The target was a YwbE family protein, or possibly one domain of it. Its binding site combined strands, loops and helical segments into a surface rich in lysine, arginine and histidine.

Target sequence: MNEGNNRVNIKVGLNVGVVLKHDQRSGKITRGIVKRILTNSSHHPHGIKVELENGQVGRVKEIHFGKTIRNSRN

The binder was an antibody Fv with this starting sequence: VH: EVQLLESGGGLVQPGGSLRLSCAASGFTEEPVEDSWVRQAPGKGLEWVSAIVGNEGDAYYADSVKGRFTISRDNSKNTLYLQMNSLRDEDTAVYYCAKETYPEPFILRIDWGQGTLVTVSS VL: DIQMTQSPSSLSASVGDRVTITCQASQDIDDDLNWYQQRPGKAPKLLIFEATSLETGVPSRFSGSGSGTDFTFTISSLQPEDIATYYCQQDWEYPETFGQGTKLEIK

Predicted structure:
């Protein structure tokens, strides 16, 4: 199961890889930082929809569990 | 109260150009997506173009690709559609639409009333 | 491009009837399906997003169901003001294609 399918795994500031609407057929991954979570349900079979800080919108396919800027501040 | 007001439609000959504007007011949230949708007389709705993200990534229907350009000026809260090399089949009412999330998980899509573009000899 | 096929193309019903309109996508679009109402001479109005979610202020007699490729729009008790053309639209990918529309008349 894709970890990005469950809203509990996603929070603002998380580094994620998303598939943009334009890239649905290719499956190309775009990386970015979550600005807003747009999916209401706790689970979505093709990924939770998010807005990235650059304003792009896509469904989460990868979660990069490395430290965020906030985590590096202690 | 949100409002979208299209302008710039009119009568034009084939091969001509028009620039449509959509002035937005009353929005409390930044739009996730701005778009143009058209409707030929007596026909259904046809998606034309969308612009998303801070960099203004633009997408087009194949029927208009290379001829139309979507853009926006955030300082004026205005969306544009530059239409070049117009054809008879571009005759339609052109609507702008704005997609926002004013509350968590509450989608809202607001539409203008449309502006008529007539392409005729 | 994803083709959206609505059925029926038109229908006539009496006030109080249950009305059902279907929409079929040419590929799996998950729940990325919107339903619009367009009254004559007016701009489209979003009624339902994400296949089942009612837009704010939309009467509860309107509902949507389905996921994947097969979607249904229902008016539980038809009212005179529901005379309109109804469109489904996928927003899974660009271009965000519409169905051809269903014209609803009151008999």
């Amino acid at each position: 199961m894709n970890e990005g399918n469950n809203r509990v795994n996603i929070k603002v500031g998380l580094n994620v890889g998303v598939v943009l609407k334009h890239d649905q057929r290719s499956g190309k991954i775009t990386r970015g930082i979550v600005k807003r979570i747009l999916t209401n349900s706790s689970h979505h079979p093709h990924g939770i929809k998010v807005e990235l800080e650059n304003g792009q919108v896509g469904r989460v396919k990868e979660i990069h569990f490395g430290k965020t800027i906030r985590n590096s501040r202690n | 109260e949100v409002q979208l007001l299209e302008s710039g439609g009119g009568l034009v000959q084939p091969g001509g150009s028009l620039r449509l504007s959509c002035a937005a007011s009353g929005f409390t949230e930044e739009p996730v997506e701005d778009s143009w949708v058209r409707q030929a007389p007596g026909k259904g709705l046809e998606w034309v173009s969308a612009i998303v993200g801070n960099e203004g990534d633009a997408y087009y229907a194949d029927s208009v690709k290379g001829r139309f350009t979507i853009s926006r000026d955030n300082s004026k809260n205005t969306l544009y559609l530059q239409m070049n090399s117009l054809r008879d089949e571009d005759t339609a009412v052109y609507y702008c639409a704005k997609e926002t999330y004013p509350e968590p998980f509450i989608l809202r899509i607001d539409w203008g009333q449309g502006t008529l573009v007539t392409v005729s000899s | 491009d994803i083709q959206m096929t609505q059925s029926p193309s038109s229908l006539s019903a009496s006030v109080g009837d249950r009305v059902t309109i279907t929409c079929q996508a040419s590929q799996d679009i998950d729940d990325d399906l919107n339903w619009y109402q367009q009254r004559p001479g007016k701009a489209p109005k979003l009624l339902i997003f994400e296949a089942t979610s009612l837009e704010t202020g939309v009467p509860s007699r309107f509902s949507g169901s389905g996921s994947g490729t097969d979607f249904t729009f229902t008016i539980s008790s038809l009212q005179p003001e529901d005379i309109a053309t109804y469109y489904c639209q996928q927003d899974w990918e660009y271009p965000e294609t519409f169905g051809q529309g269903t014209k609803l008349e009151i008999k």

Residues are numbered sequentially along each chain, not by an antibody convention. Binder residues are labelled heavy or light, and unlabelled residues belong to the target. All structures and binding effects were predicted by computation, and none was measured experimentally.

In the starting model, heavy E33 and light E96 formed salt bridges with K21, while aspartates in CDR-L1 met H44, H46, K49 and R59. CDR-H2 lay against the turn from E53 to Q56, and aromatic residues in CDR-H3 rested on and around L38. Each trial modified the best design so far, called the incumbent.

Trial 1 combined heavy G53L with light D32E. The glycine had lightly brushed N54, G55 and Q56, and the aspartate had formed salt bridges with K49 and R59. The variant underperformed in silico and was set aside. It could not be placed reliably on the target. Leucine may have crowded the turn, or the longer glutamate may have mispositioned its charge, but the two effects could not be separated.

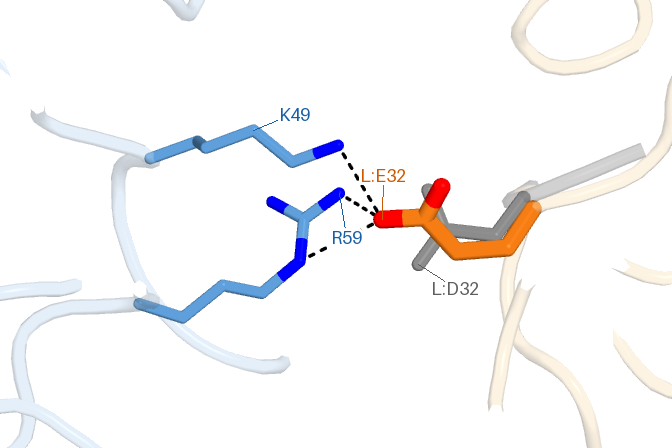
Light D32E beside target K49 and R59, with the old side chain in gray, the new one in orange and target residues in blue. These views use one predicted model apiece and draw its polar contacts as dashes; the text goes by what most predictions agree on, which may be fewer bonds.

Trial 2 made the substitution light D30E, where the aspartate had hydrogen-bonded to H44 and rested against H44 and H46. Predicted affinity was lower, and no dependable binding geometry emerged. Because the charge was unchanged, the extra methylene was the likely difficulty: even a conservative substitution can move a polar group away from its partner.

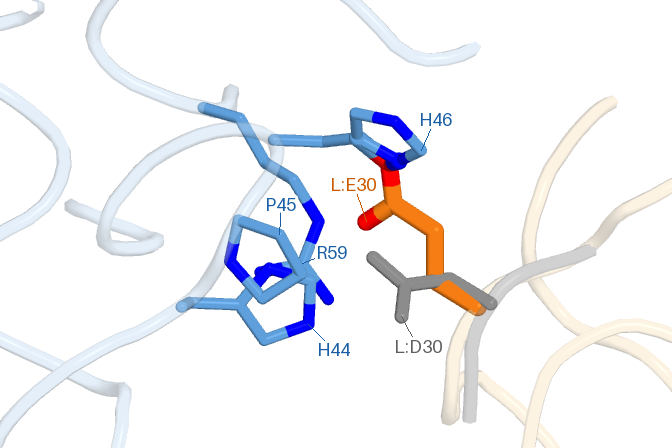
Light D30E with target H44, P45, H46 and R59.

Trial 3 tested heavy D57S at an aspartate that had hydrogen-bonded to Q56. The variant came out behind in the prediction, and its position on the target was uncertain. Serine can form hydrogen bonds too, but it may have lacked the reach or the charge that suited this part of CDR-H2.

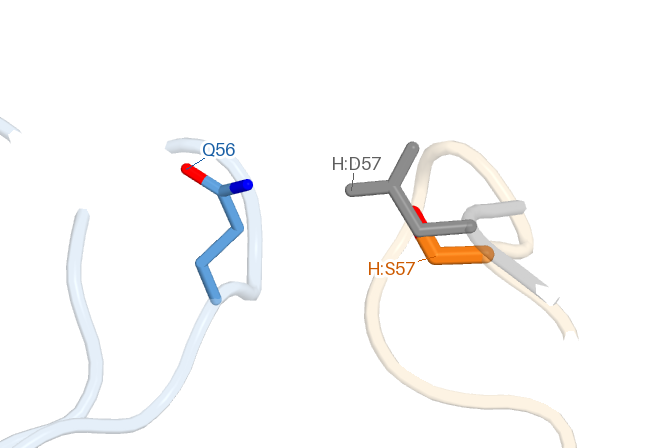
Heavy D57S with target Q56.

Trial 4 paired light D32Y with light D91E. The first aspartate had formed salt bridges with K49 and R59, and the second had hydrogen-bonded to K21 through its backbone. Predicted affinity was far lower, so the starting design remained the incumbent. There was no trustworthy complex to inspect. Replacing a carboxylate with a bulky neutral ring beside basic residues was a plausible cause, although the CDR-L3 substitution may also have contributed.

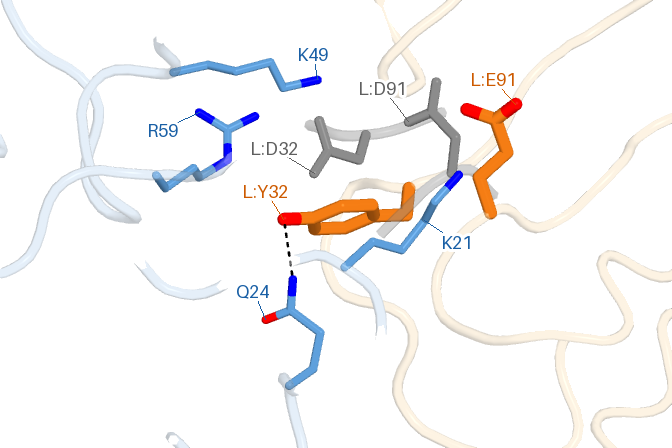
Light D32Y and light D91E with target K21, Q24, K49 and R59.

Trial 5 introduced heavy V52T at a CDR-H2 valine that had made no consistent contact with the target. The variant outperformed the starting design in silico and became the incumbent. The threonine only grazed Q56, while elsewhere light D1 gained a salt bridge with R25 and light E93 settled against the same arginine. Threonine keeps the branched shape of valine but replaces a methyl with a hydroxyl, which may have suited these polar surroundings. Its own faint contact did not explain the gain.

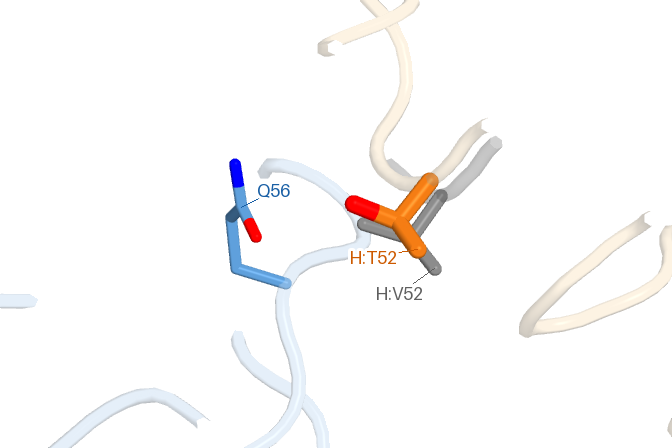
Heavy V52T with target Q56.

Trial 6 changed the neighbouring residue with heavy G53V. The glycine had lain just within reach of N54, G55 and Q56. The substitution was computed to be strongly unfavorable, and the binding geometry became unreliable. Glycine takes up little room and permits backbone angles that are difficult for other residues, so valine probably crowded the target's turn or strained the antibody's loop.

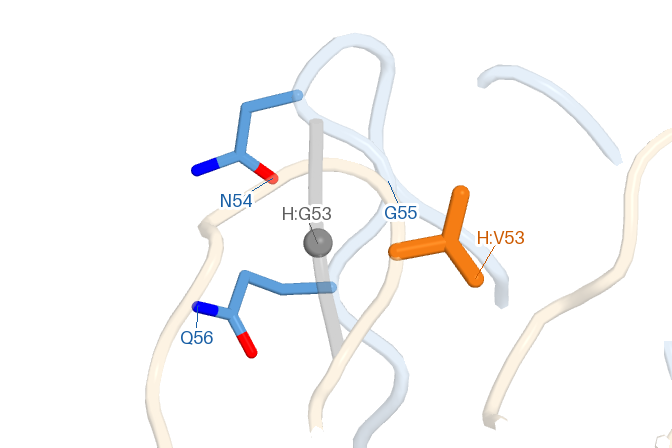
Heavy G53V with target N54, G55 and Q56, shown with the variant superimposed on the earlier design's pose.

Trial 7 combined heavy Y59Q with light D30T. The tyrosine had rested on H22 and hydrogen-bonded to it, and the aspartate had done likewise with H44 and H46. Predicted affinity was about the same, and the incumbent was retained. Both new residues stayed against their histidines without the hydrogen bonds. The salt bridge from light D31 to R59 was lost, as was some CDR-L3 packing against K21 and R25. Unless opposing effects cancelled, fitting against these histidines seemed to matter more than hydrogen-bonding to them.

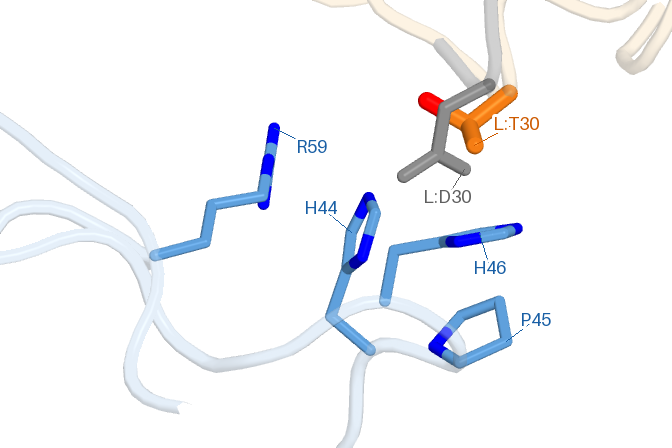
Light D30T with target H44, P45, H46 and R59.

Trial 8 tested heavy F105Y in CDR-H3, where the phenylalanine had lain along I37, L38, T39 and N40. The variant came out roughly level in the prediction and was not adopted. Tyrosine covered the same stretch, and its added hydroxyl apparently found neither a useful partner nor an obstacle.

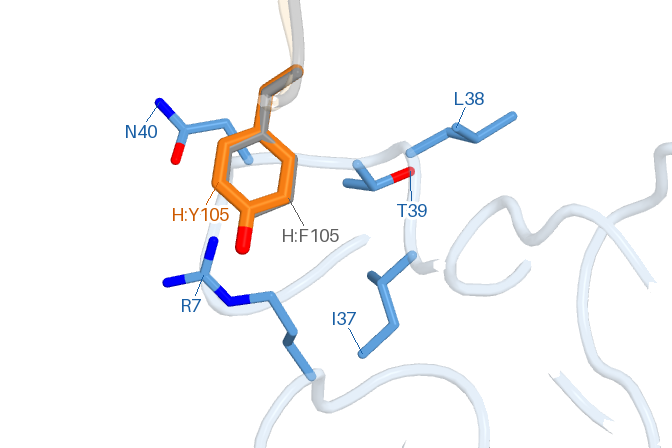
Heavy F105Y with target R7, I37, L38, T39 and N40.

Trial 9 returned to the aspartate that had hydrogen-bonded to Q56, this time with heavy D57L. The modelled interface deteriorated. Leucine made only glancing contact with Q56, heavy N54 lost hydrogen bonds to the backbone of target E53 and N54, and heavy E29 lost a salt bridge with R36. Since both a small alcohol and a hydrocarbon had fallen short here, the carboxylate may have helped seat the whole loop against this polar patch.

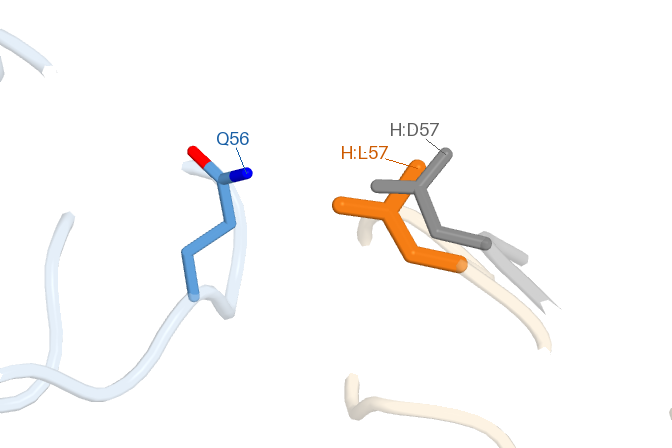
Heavy D57L with target Q56.

Trial 10 made the substitution heavy E33Y at the CDR-H1 glutamate that had formed a salt bridge with K21. The variant underperformed by a wide margin in silico. Tyrosine scarcely met the lysine, and more distant contacts disappeared: heavy V32 with V57, light D1 with R25, and the hydrogen bond from light D30 to H44. A large neutral ring could not balance the lysine's charge, and it probably disturbed the seating of both chains.

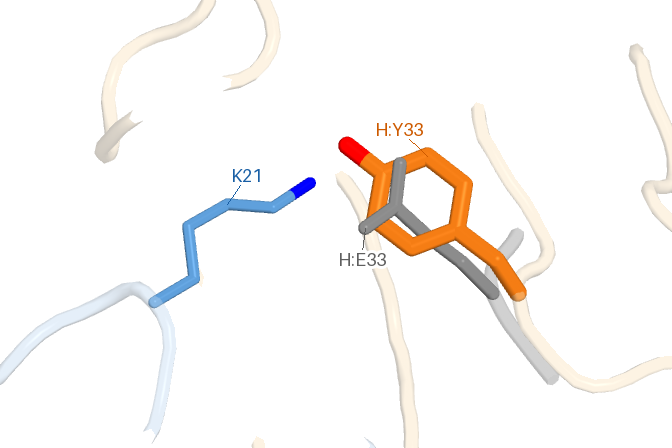
Heavy E33Y with target K21.

Trial 11 introduced heavy Y101Q. This CDR-H3 tyrosine had leaned on L38 while its backbone hydrogen-bonded to R36. Predicted affinity was much lower, and the model gave no convincing placement of the antibody. Glutamine could in principle make the same backbone bond, so the more likely loss was the broad aromatic surface covering the hydrophobic leucine.

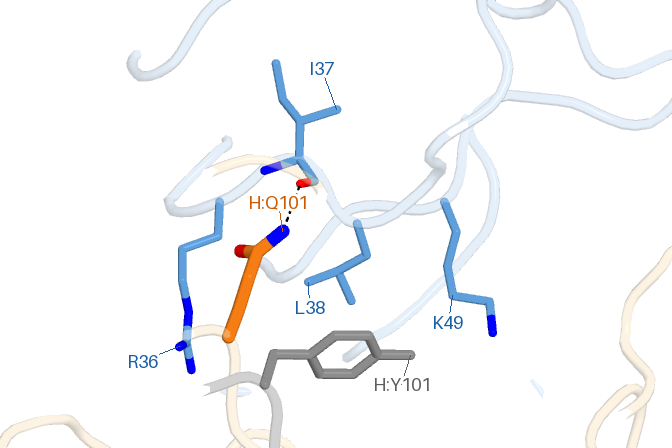
Heavy Y101Q with target R36, I37, L38 and K49.

Trial 12 paired heavy E33D with light Y94F. The glutamate had formed a salt bridge with K21, and the tyrosine had rested against K21 and H22. The pair came out far behind in the prediction. Aspartate kept the salt bridge and phenylalanine stayed against K21, but the ring no longer met H22, and light E93 lost its packing against R25. These modest changes did not readily explain so large a decline. The shorter acid, the missing hydroxyl or both may have upset a closely fitted arrangement around the lysine.

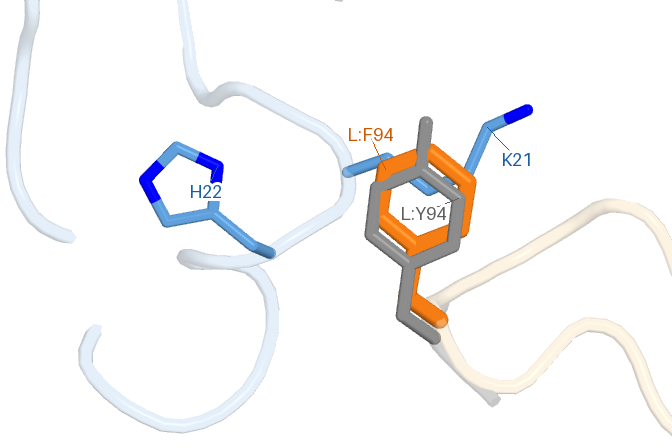
Light Y94F with target K21 and H22.

Trial 13 combined heavy N54V with light Y94M. The asparagine had nestled against target N54 and hydrogen-bonded to the backbone there and at E53, while the tyrosine had contacted K21 and H22. The combination was computed to be unfavorable. Valine lay against target N54, G55 and Q56 without hydrogen bonds, and methionine touched H22 and made a backbone hydrogen bond to R25. Heavy T52 and heavy E55 gained contacts, but the polar links from heavy E29 to R36, heavy D57 to Q56 and heavy Y59 to H22 were lost. The new contacts apparently did not repay those losses, although neither substitution could be blamed alone.

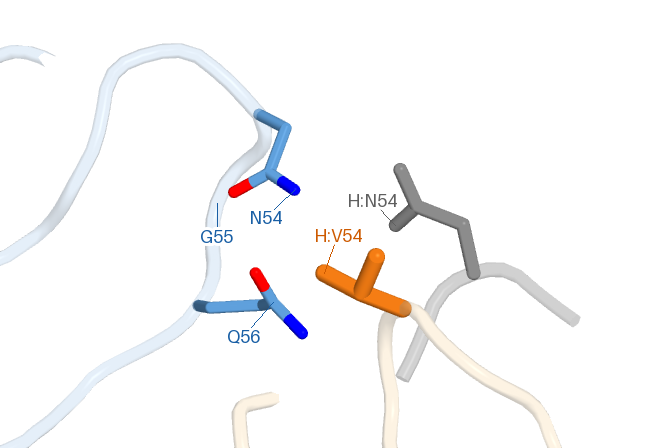
Heavy N54V with target N54, G55 and Q56, shown with the previous binder superimposed on the new pose.

Trial 14 tested heavy N54G alone, at the same asparagine that had bonded to the backbone of target E53 and N54. Predicted affinity was lower than the incumbent's. Glycine only skimmed target N54 and G55, and contacts from heavy D57 to Q56, light D1 to R25 and light E93 to Q24 were lost. Neither glycine nor valine has a side chain that can hydrogen-bond, which suggested that the asparagine's amide helped fasten CDR-H2 to the target's exposed backbone.

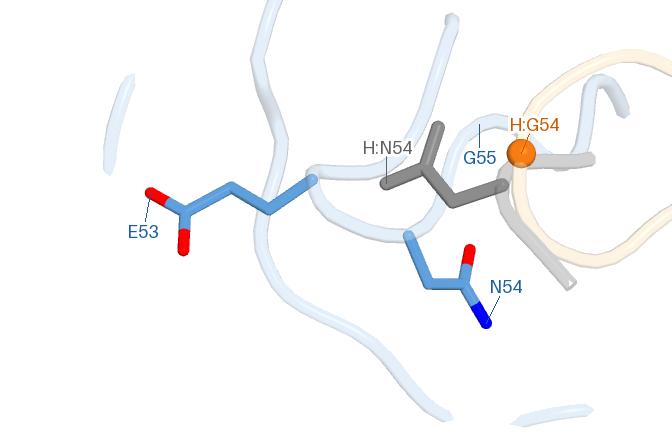
Heavy N54G with target E53, N54 and G55.

Trial 15 paired heavy G53Y with light Y94H. The glycine had brushed the turn from N54 to Q56, and the tyrosine had lain against K21 and H22. The modelled interface deteriorated, leaving the heavy V52T design as the incumbent. The new tyrosine found no lasting contact, and the histidine met only K21. Light D91 gained a salt bridge with K21, but heavy N54 lost hydrogen bonds to the target backbone and heavy E29 lost its salt bridge with R36. Bulk at heavy position 53 may again have displaced the loop, though the light substitution could have shared the responsibility.

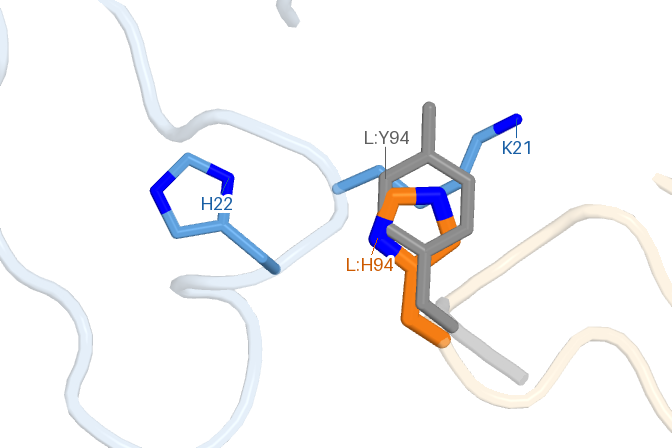
Light Y94H with target K21 and H22.

Trial 16 introduced heavy F105P at the phenylalanine that had covered I37 through N40. The variant came out far ahead in the prediction and became the incumbent, with heavy V52T retained. Proline rested on L38 and made a backbone hydrogen bond to N40. New salt bridges joined heavy E103 to R36 and light E50 to K49 and R59, while light D30 lost its hydrogen bond to H44 and light D32 its salt bridge with K49. Proline restricts the backbone and is smaller than either aromatic residue tried here. It may therefore have shaped CDR-H3, or cleared space, so that acidic residues could reach basic partners.

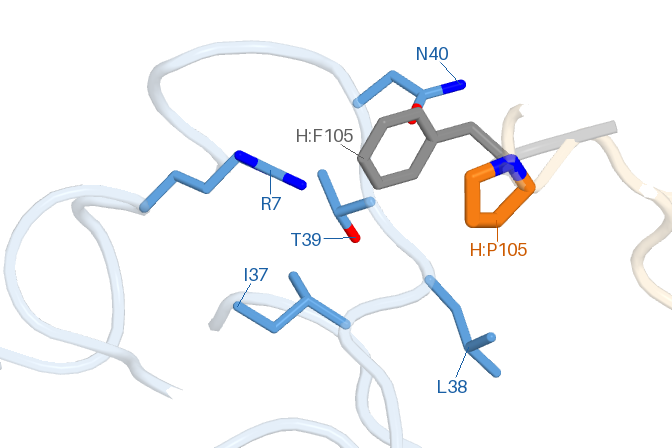
Heavy F105P with target R7, I37, L38, T39 and N40.

Trial 17 made the substitution light D31Y, where the aspartate had hydrogen-bonded to H44 and formed a salt bridge with R59. The variant underperformed the new incumbent in silico and was discarded. Tyrosine lay against P45 and H46 instead. Ring packing was apparently a poor exchange for a compact carboxylate beside this basic patch.

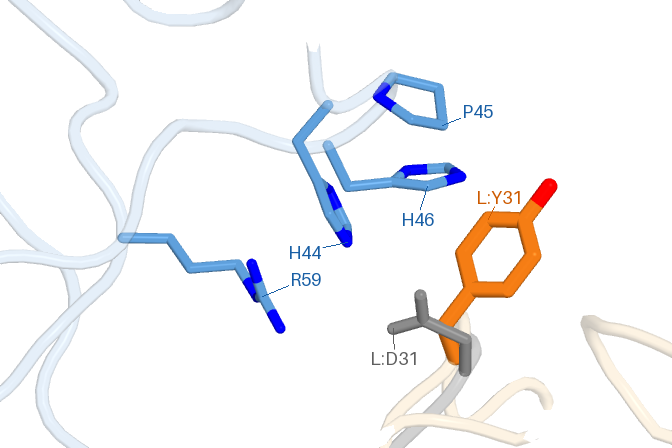
Light D31Y with target H44, P45, H46 and R59.

Trial 18 combined heavy Y59F with heavy I106T. The tyrosine had rested on H22 and hydrogen-bonded to it, and the isoleucine had only grazed N40. Predicted affinity was higher, and both substitutions were kept. Phenylalanine stayed against H22, threonine made no persistent target contact, and light Q27 gained a hydrogen bond to R25. Hydrogen bonds from heavy T52 and heavy D57 to Q56, and from heavy P105 to N40, were lost, so they seemed dispensable in this setting. The contacts did not account well for the improvement, and neither substitution could be credited separately.

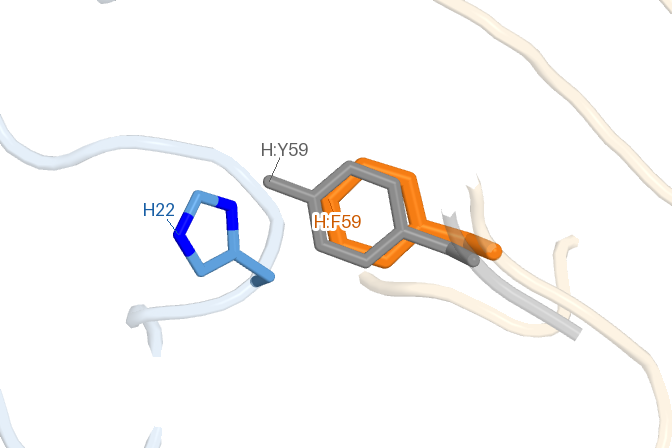
Heavy Y59F with target H22.

The best design overall thus carried heavy V52T, Y59F, F105P and I106T, with an unchanged light chain. Its predicted affinity was far higher than that of the starting design, and its interface was modelled with confidence.

Final sequence: VH: EVQLLESGGGLVQPGGSLRLSCAASGFTEEPVEDSWVRQAPGKGLEWVSAITGNEGDAFYADSVKGRFTISRDNSKNTLYLQMNSLRDEDTAVYYCAKETYPEPPTLRIDWGQGTLVTVSS VL: DIQMTQSPSSLSASVGDRVTITCQASQDIDDDLNWYQQRPGKAPKLLIFEATSLETGVPSRFSGSGSGTDFTFTISSLQPEDIATYYCQQDWEYPETFGQGTKLEIK

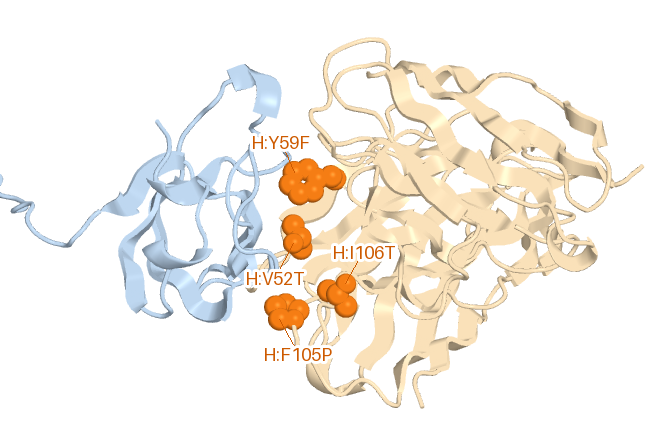
The whole final complex, with the target in pale blue, the binder in pale orange and the side chains that differ from the start as orange spheres.

For this target, the predictions favored an acidic binding surface matched to its lysines and arginines. In the final model, heavy E33 and light E96 paired with K21, heavy E29 and heavy E103 with R36, light D32 and light E50 with R59, and light E93 with R25. Single substitutions supported keeping glutamate at heavy 33, aspartate at light 31 and heavy 57, and an aromatic ring at heavy 101 over L38. Against the turn from E53 to Q56, the preferred CDR-H2 had threonine at heavy 52, glycine at heavy 53 and a hydrogen-bonding asparagine at heavy 54. Proline at heavy 105 gave the largest computed gain, while heavy 59 appeared to need contact with H22 more than a hydrogen bond to it.

The predictions disfavored bulk at heavy 53, a longer acid at light 30, and tyrosine in place of the acids facing K21 and R59. They also favored leaving light D32 and light Y94 alone, though less certainly, because those residues were only ever changed alongside others.